Heavy and Light Chain Mutations at a Helical Site on a Rothia DUF6457 Protein

Target, a DUF6457 domain-containing protein from Rothia: MTEKSPHDLELARQFLAQLADRLNLDPALIGQTMPHLLSMTKHVAHGVVRPAAPLAAFLVGYAAGQAPGQDADEQVEGVRAALEQVEILIDEYKERADG
Starting binder, an antibody Fv with heavy and light variable domains: VH: QVQLQQSGADLVRPGASVKLSCTASGFTDDGIWIHWVKQRPEQGLEWIGRIQLDDGTSKYAPKFQDKATLTADTSSNTAYLQLSSLTSEDTAVYYCGRGITQGSWGQGTTLTVSS VL: DIVMTQSQKLMSTSVGDRVSITCKASQIISNSLAWYQQKPGQSPKPLIYLASNRNTGVPDRFTGSGSGTDFTLTINNVQSDDLADYFCLQYRQYPFTFGAGTKLELK

The structures and the outcomes in these notes were all computed; no binding assay stands behind them. Antibody residues are numbered sequentially along each chain and are always called heavy or light.

The site lay almost entirely on helices. One stretch offered target K42, H43, H46 and G47; another, running from target E84 to D98, was rich in acids but also carried K94 and R96. In the starting model, heavy R98 formed salt bridges with target D91 and D98, heavy K59 paired with target E84, and heavy D55 hydrogen-bonded to target H43. Light Y94 and F96 rested against target I88. Each variant below was compared with the running best, which at first was the starting design.

1. The first variant combined heavy Q52→T in CDR-H2 + light Q93→Y in CDR-L3. Heavy Q52 had lain against target H43, while light Q93 made only marginal contact with target Q85 and I88. Predicted binding held steady versus the running best, which stayed as it was. Neither heavy T52 nor light Y93 made a steady contact with the target. The contacts given up were light ones, which may be why little changed.

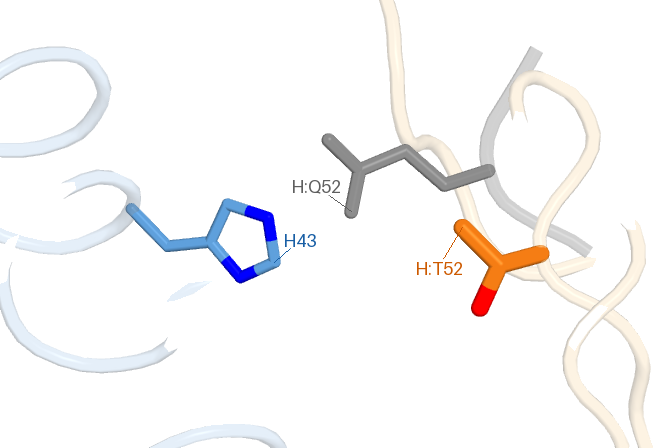
Close-up of heavy Q52→T near target H43, with the old side chain in gray, the new one in orange and the target's residues in blue. Throughout, dashed lines are the polar contacts of just the one model drawn; some don't hold up in repeat predictions, and the text doesn't count them.

2. Next came heavy G99→S, in CDR-H3. Heavy G99 sat at the edge of contact with target D91 and E95. Modeling suggested that, upon G99→S, the binder lost affinity for the target, so the mutation was not kept. The variant's predicted pose was too uncertain to read contacts from. Serine is bulkier than glycine and may have fitted poorly there, but that is only a guess.

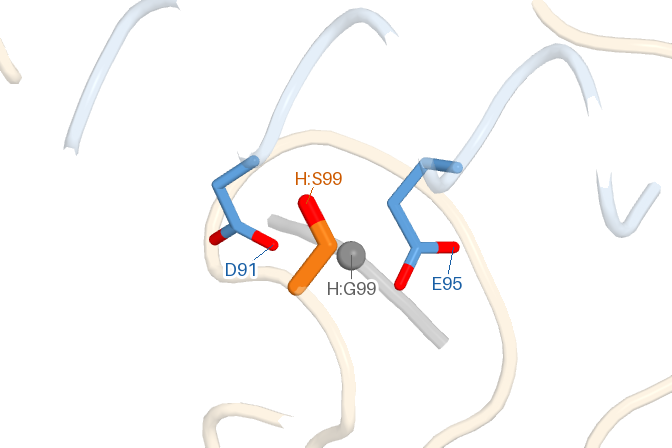
Close-up of heavy G99→S with target D91 and E95.

3. Heavy G103→H also fell in CDR-H3. Heavy G103 had offered target E95 a hydrogen bond from its backbone and nothing from a side chain. Honestly, the G103→H mutant looked like an improvement in the predictions, and it became the running best. Heavy H103 kept the backbone bond, added a side-chain hydrogen bond to target E95 and lay against that residue. Elsewhere, heavy W33 and T57 gained contact with target H43, and light Y49 with target R96, while heavy R50 lost its salt bridge with target E87 and heavy Q52 left target H43. A polar ring that can carry positive charge plausibly suits an acidic neighbor.

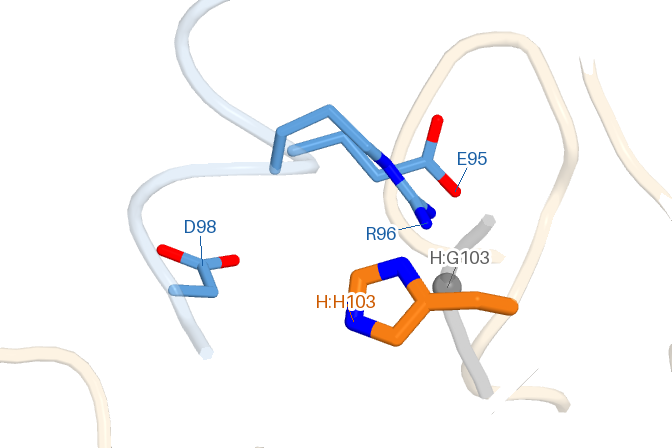
Close-up of heavy G103→H with target E95, R96 and D98.

4. This variant joined heavy G31→F in CDR-H1 + heavy I100→V in CDR-H3. Both old residues worked through their backbones, heavy G31 hydrogen-bonding to target K94 and heavy I100 to target E95. The variant was set against the running best, and its predicted binding was found to be superior; both mutations were carried forward. Heavy F31 now covered target H43, H46, G47 and K94, whereas heavy V100 had only a marginal contact with target E95. Light Y49 lost target R96. The broad aromatic surface of heavy F31 may have helped, but the pair was tested together, so neither mutation can claim the credit.

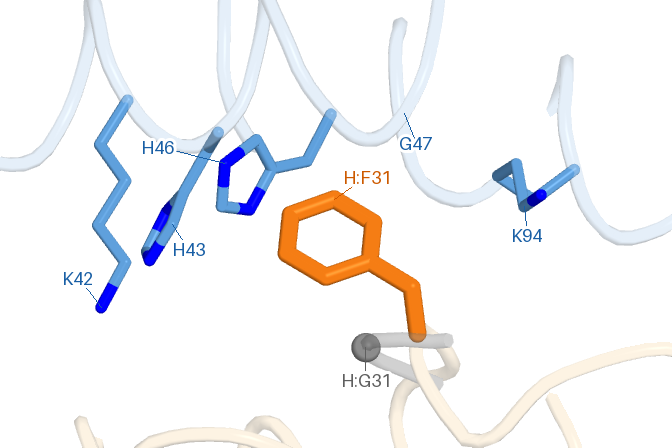
Close-up of heavy G31→F with target K42, H43, H46, G47 and K94.

5. Two neighbors in CDR-H1 changed together: heavy F27→Y + heavy T28→I. Heavy F27 brushed target D98, and heavy T28 had no steady contact. Predicted binding held steady versus the running best, which was left unchanged. Neither new side chain settled on the target. Heavy V100 gained a backbone hydrogen bond to target E95, and heavy T57 lost its contact with target H43. With so little contact at either position beforehand, a small effect is unsurprising.

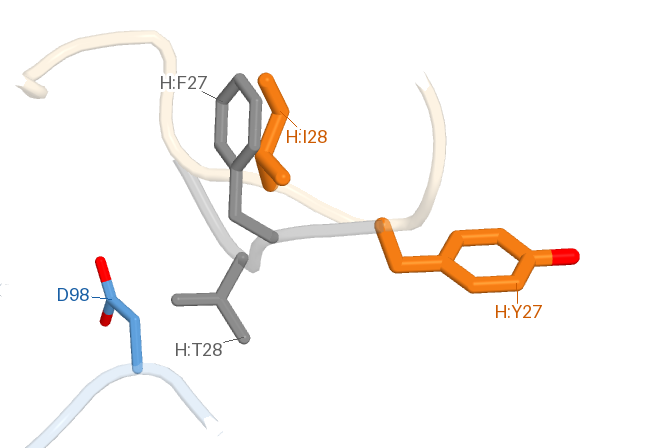
Close-up of heavy F27→Y and heavy T28→I near target D98.

6. In CDR-L3, the mutation was light Y91→D. Light Y91 had rested against target E92. Modeling suggested that, upon Y91→D, the binder lost a great deal of affinity for the target, and the running best stood. No reliable pose emerged, so the new contacts are unknown. A likely reason is charge: aspartate would put a second negative group near target E92 and remove the tyrosine ring.

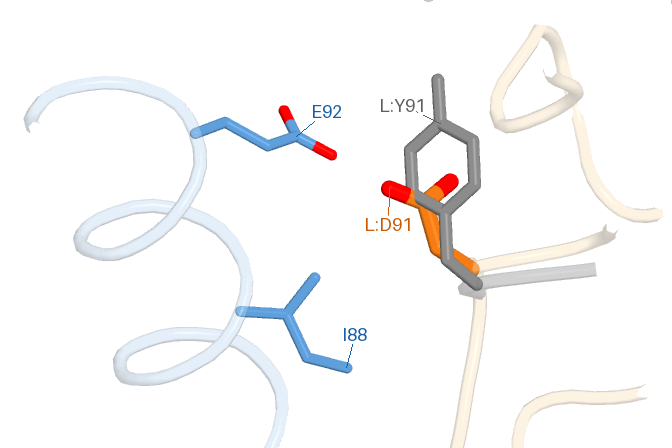
Close-up of light Y91→D with target I88 and E92.

7. Here heavy W33→H in CDR-H1 was paired with heavy R98→H in CDR-H3. Heavy W33 lay against target I90 and D91. Heavy R98 held salt bridges with target D91 and D98, a hydrogen bond to the backbone of target K94, and contact with target K94 and E95. Honestly, the W33→H + R98→H mutant looked like a step backward in the predictions, and it was dropped. Heavy H33 touched target E87 and D91, but heavy H98 kept only a hydrogen bond to target D98. Heavy V100 gained a backbone bond to target E95 as heavy H103 lost its own. Losing arginine's firm positive charge among acids is a plausible cause, though the two mutations were not separated.

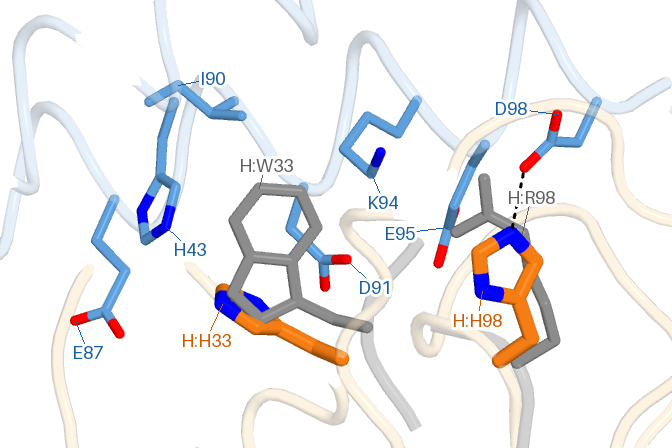
Close-up of heavy W33→H and heavy R98→H with target H43, E87, I90, D91, K94, E95 and D98.

8. Two CDR-H2 positions changed: heavy D54→W + heavy T57→D. Heavy D54 made slight contact with target H46, and heavy T57 both hydrogen-bonded to target H43 and lay against it. The variant was set against the running best, and its predicted binding was found to be superior, so it took over that role. Heavy W54 spread over target K42 and H46. Heavy D57 stayed against target H43 without the hydrogen bond, and heavy T28 gained backbone and side-chain hydrogen bonds to target D98. The large tryptophan surface may have contributed, but the shares of the two mutations are unknown.

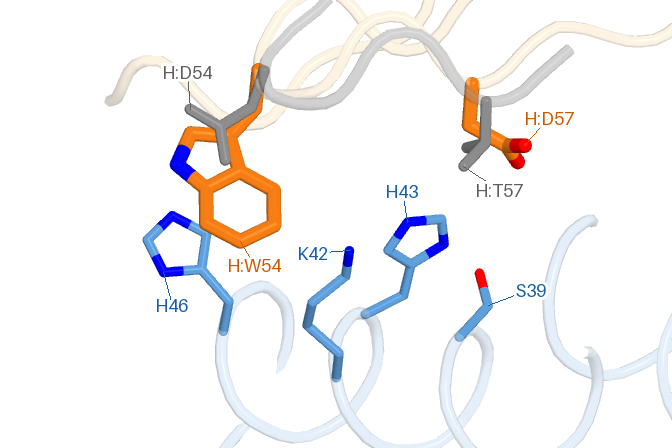
Close-up of heavy D54→W and heavy T57→D with target S39, K42, H43 and H46.

9. One mutation per chain followed: heavy H103→N in CDR-H3 + light R92→N in CDR-L3. Heavy H103 lay against target E95 and D98, while light R92 hydrogen-bonded to target Q85 through both backbone and side chain. Predicted binding deteriorated versus the running best, which was retained. Heavy N103 had no steady contact, and light N92 kept only the backbone bond. Light N55 gained a hydrogen bond to target R96, and heavy T28 lost its backbone bond to target D98. Asparagine is smaller than either residue it replaced and may have reached less of the target; the blame cannot be divided.

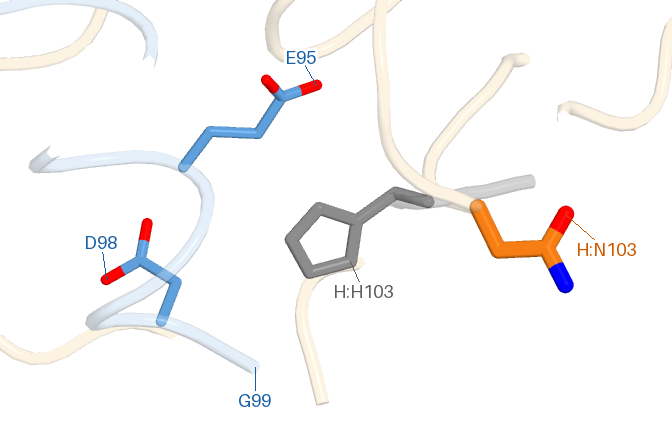
Close-up of heavy H103→N with target E95, D98 and G99.

10. Heavy D55→L tested another CDR-H2 position. Heavy D55 formed a salt bridge with target K42 and a hydrogen bond to target H43. Modeling suggested that, upon D55→L, the binder lost much of its affinity for the target, and the mutation was rejected. Heavy L55 still lay against target H43, but both polar links were gone. Heavy D57 also left target H43, and heavy T28 lost its backbone bond to target D98. Leucine has no charge to pair with a lysine, which probably mattered.

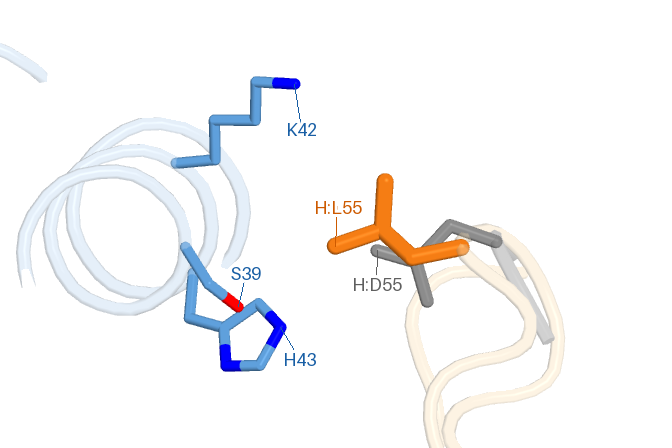
Close-up of heavy D55→L with target S39, K42 and H43.

11. In CDR-H1, heavy F27→Y was joined with heavy F31→L. Heavy F27 only grazed target D98, while heavy F31 covered target H43, H46, G47 and K94. Honestly, the F27→Y + F31→L mutant looked like a step backward in the predictions, and the running best remained. Heavy Y27 had no steady contact, and heavy L31 kept target H43 and H46 but not G47 or K94. Heavy W54 gained target H43 and heavy H103 a hydrogen bond to target E95, while heavy T28 lost both bonds to target D98. Leucine's smaller, non-aromatic side chain may explain the loss, although two mutations were made.

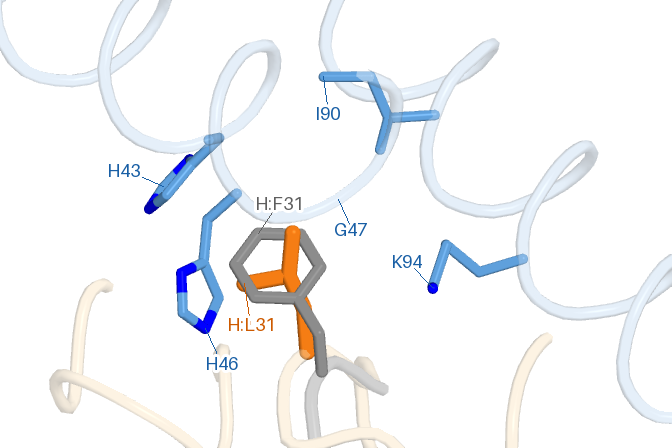
Close-up of heavy F31→L with target H43, H46, G47, I90 and K94.

12. Light Y49→L altered a framework residue. Light Y49 had lain against target R96. The Y49→L variant was set against the running best, and its predicted binding was found to be far inferior, so it was discarded. Its pose was not trustworthy, leaving no new contacts to describe. Leucine lacks the aromatic ring that can sit favorably beside a positive arginine, which is one possible reason.

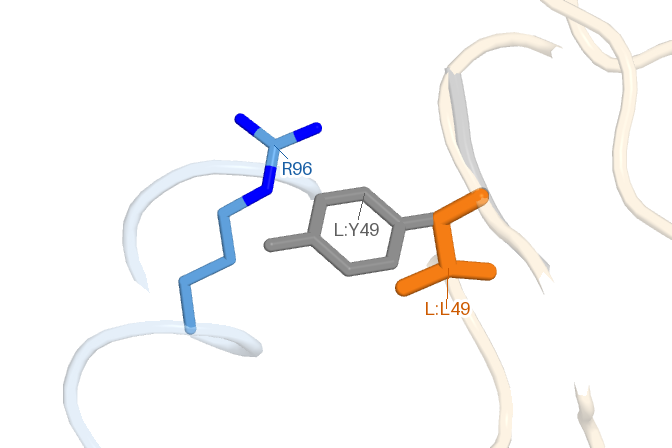
Close-up of light Y49→L with target R96, the variant laid onto the earlier design's pose.

13. Heavy F31→N returned to CDR-H1, this time as a single mutation. Heavy F31 still covered target H43, H46, G47 and K94. Predicted binding deteriorated sharply versus the running best, which did not change. Heavy N31 had only fringe contact with the same four residues. Heavy V2 lost target D98, as did heavy T28 with both of its hydrogen bonds. A small polar side chain probably cannot replace the phenylalanine's surface.

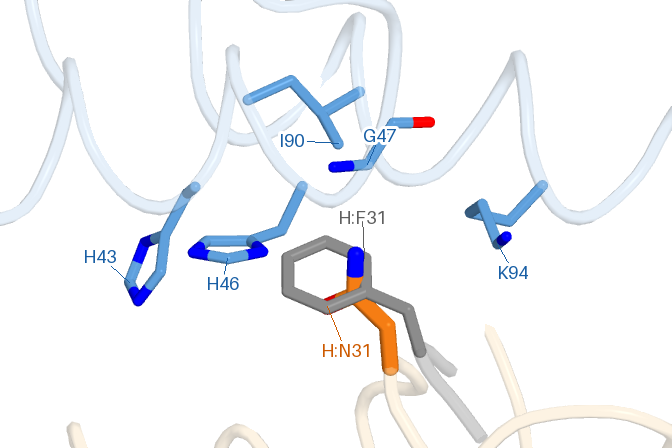
Close-up of heavy F31→N with target H43, H46, G47, I90 and K94.

14. Heavy Q52→N came back to the CDR-H2 position of the first variant. Heavy Q52 was by now only on the fringe of target H43. Modeling suggested that, upon Q52→N, the binder gained affinity for the target, and the variant became the running best. Heavy N52 had the same slight contact as before. Heavy W33 gained target K94, while heavy R98 lost its salt bridge with target D91 and its contact with target E95. These changes do not explain the gain.

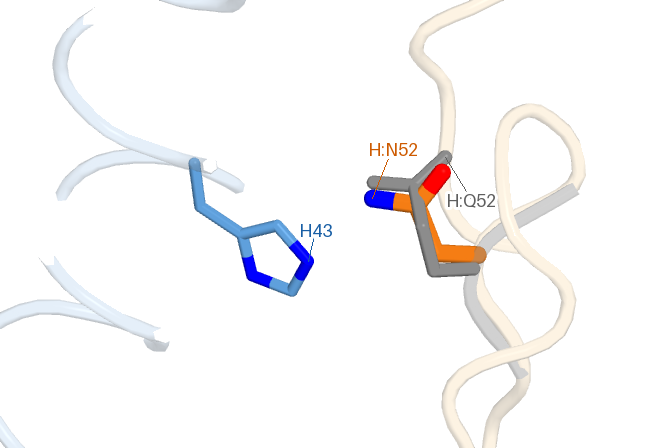
Close-up of heavy Q52→N near target H43.

15. Heavy T101→G was made in CDR-H3. Heavy T101 hydrogen-bonded to target E95 through both its backbone and its side chain. Honestly, the T101→G mutant looked like a step backward in the predictions, and it was not kept. Heavy G101 had only slight contact with target E95. Heavy R50 regained target E87, and heavy R98 regained its salt bridge with target D91 and its contact with target E95, but heavy W33 lost target K94 and heavy V100 its backbone bond to target D91. Glycine has no side chain with which to replace threonine's hydrogen bond, a likely part of the loss.

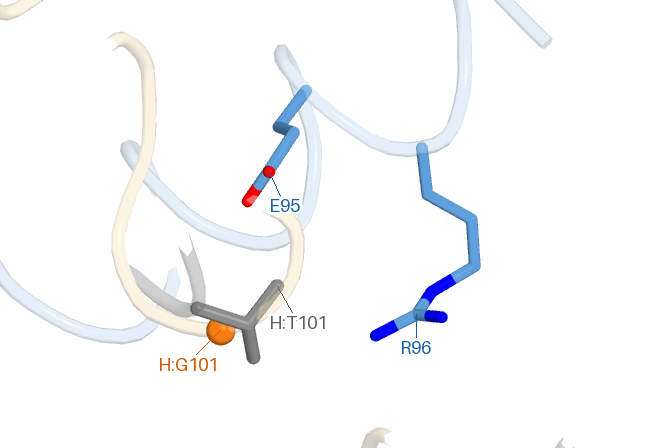
Close-up of heavy T101→G with target E95 and R96.

16. This variant paired heavy W33→H in CDR-H1 + light N31→E in CDR-L1. Heavy W33 lay against target I90, D91 and K94; light N31 had no steady contact. The variant was set against the running best, and its predicted binding was found to be indistinguishable, so the running best stayed. Heavy H33 kept only target D91, and light E31 touched nothing steadily. Heavy D30 gained a hydrogen bond to target H46, heavy F31 reached target I90, and heavy W54 reached target H43. Those gains may have offset the smaller ring.

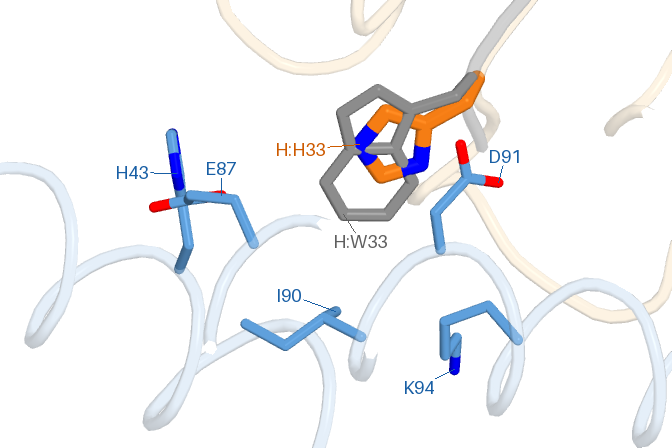
Close-up of heavy W33→H with target H43, E87, I90, D91 and K94.

The overall best was the variant with heavy Q52→N, which also carried heavy G31→F, D54→W, T57→D, I100→V and G103→H. It was predicted to bind far better than the starting design, with a confidently modeled interface.

Final binder, heavy and light variable domains: VH: QVQLQQSGADLVRPGASVKLSCTASGFTDDFIWIHWVKQRPEQGLEWIGRINLWDGDSKYAPKFQDKATLTADTSSNTAYLQLSSLTSEDTAVYYCGRGVTQHSWGQGTTLTVSS VL: DIVMTQSQKLMSTSVGDRVSITCKASQIISNSLAWYQQKPGQSPKPLIYLASNRNTGVPDRFTGSGSGTDFTLTINNVQSDDLADYFCLQYRQYPFTFGAGTKLELK

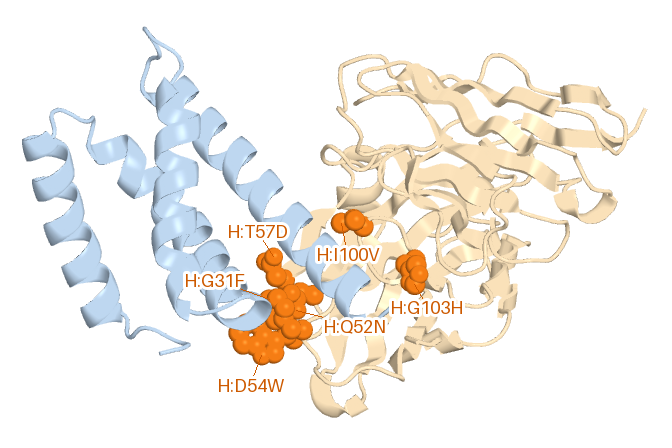
The whole final complex, with the target in pale blue, the binder in pale orange and the side chains that differ from the start as orange spheres.

What this target wants from a binder, as far as the predictions go, is aromatic surface over one helical stretch and well-placed polar groups along the other. Heavy 31 favored phenylalanine over target H43, H46, G47 and K94: asparagine alone was far worse, and leucine was worse in a pair. Heavy 54 accepted tryptophan over target K42 and H46, though only alongside T57→D. Heavy 55 favored aspartate, facing target K42 and H43.

Against the acids, the predictions favored histidine at heavy 103 and threonine at heavy 101, both meeting target E95. Arginine at heavy 98 is probably worth keeping: its loss came paired with W33→H, and W33→H was neutral in its other pairing. On the light chain, tyrosines at 91 and 49 were favored beside target E92 and R96.

The predictions advise against adding negative charge near target E92, removing the negative charge that faces target K42, or trimming the aromatic ring at heavy 31. They also disfavored serine at heavy 99. Heavy 52 remains a puzzle: asparagine helped and threonine, in a pair, was neutral, with no contact to say why.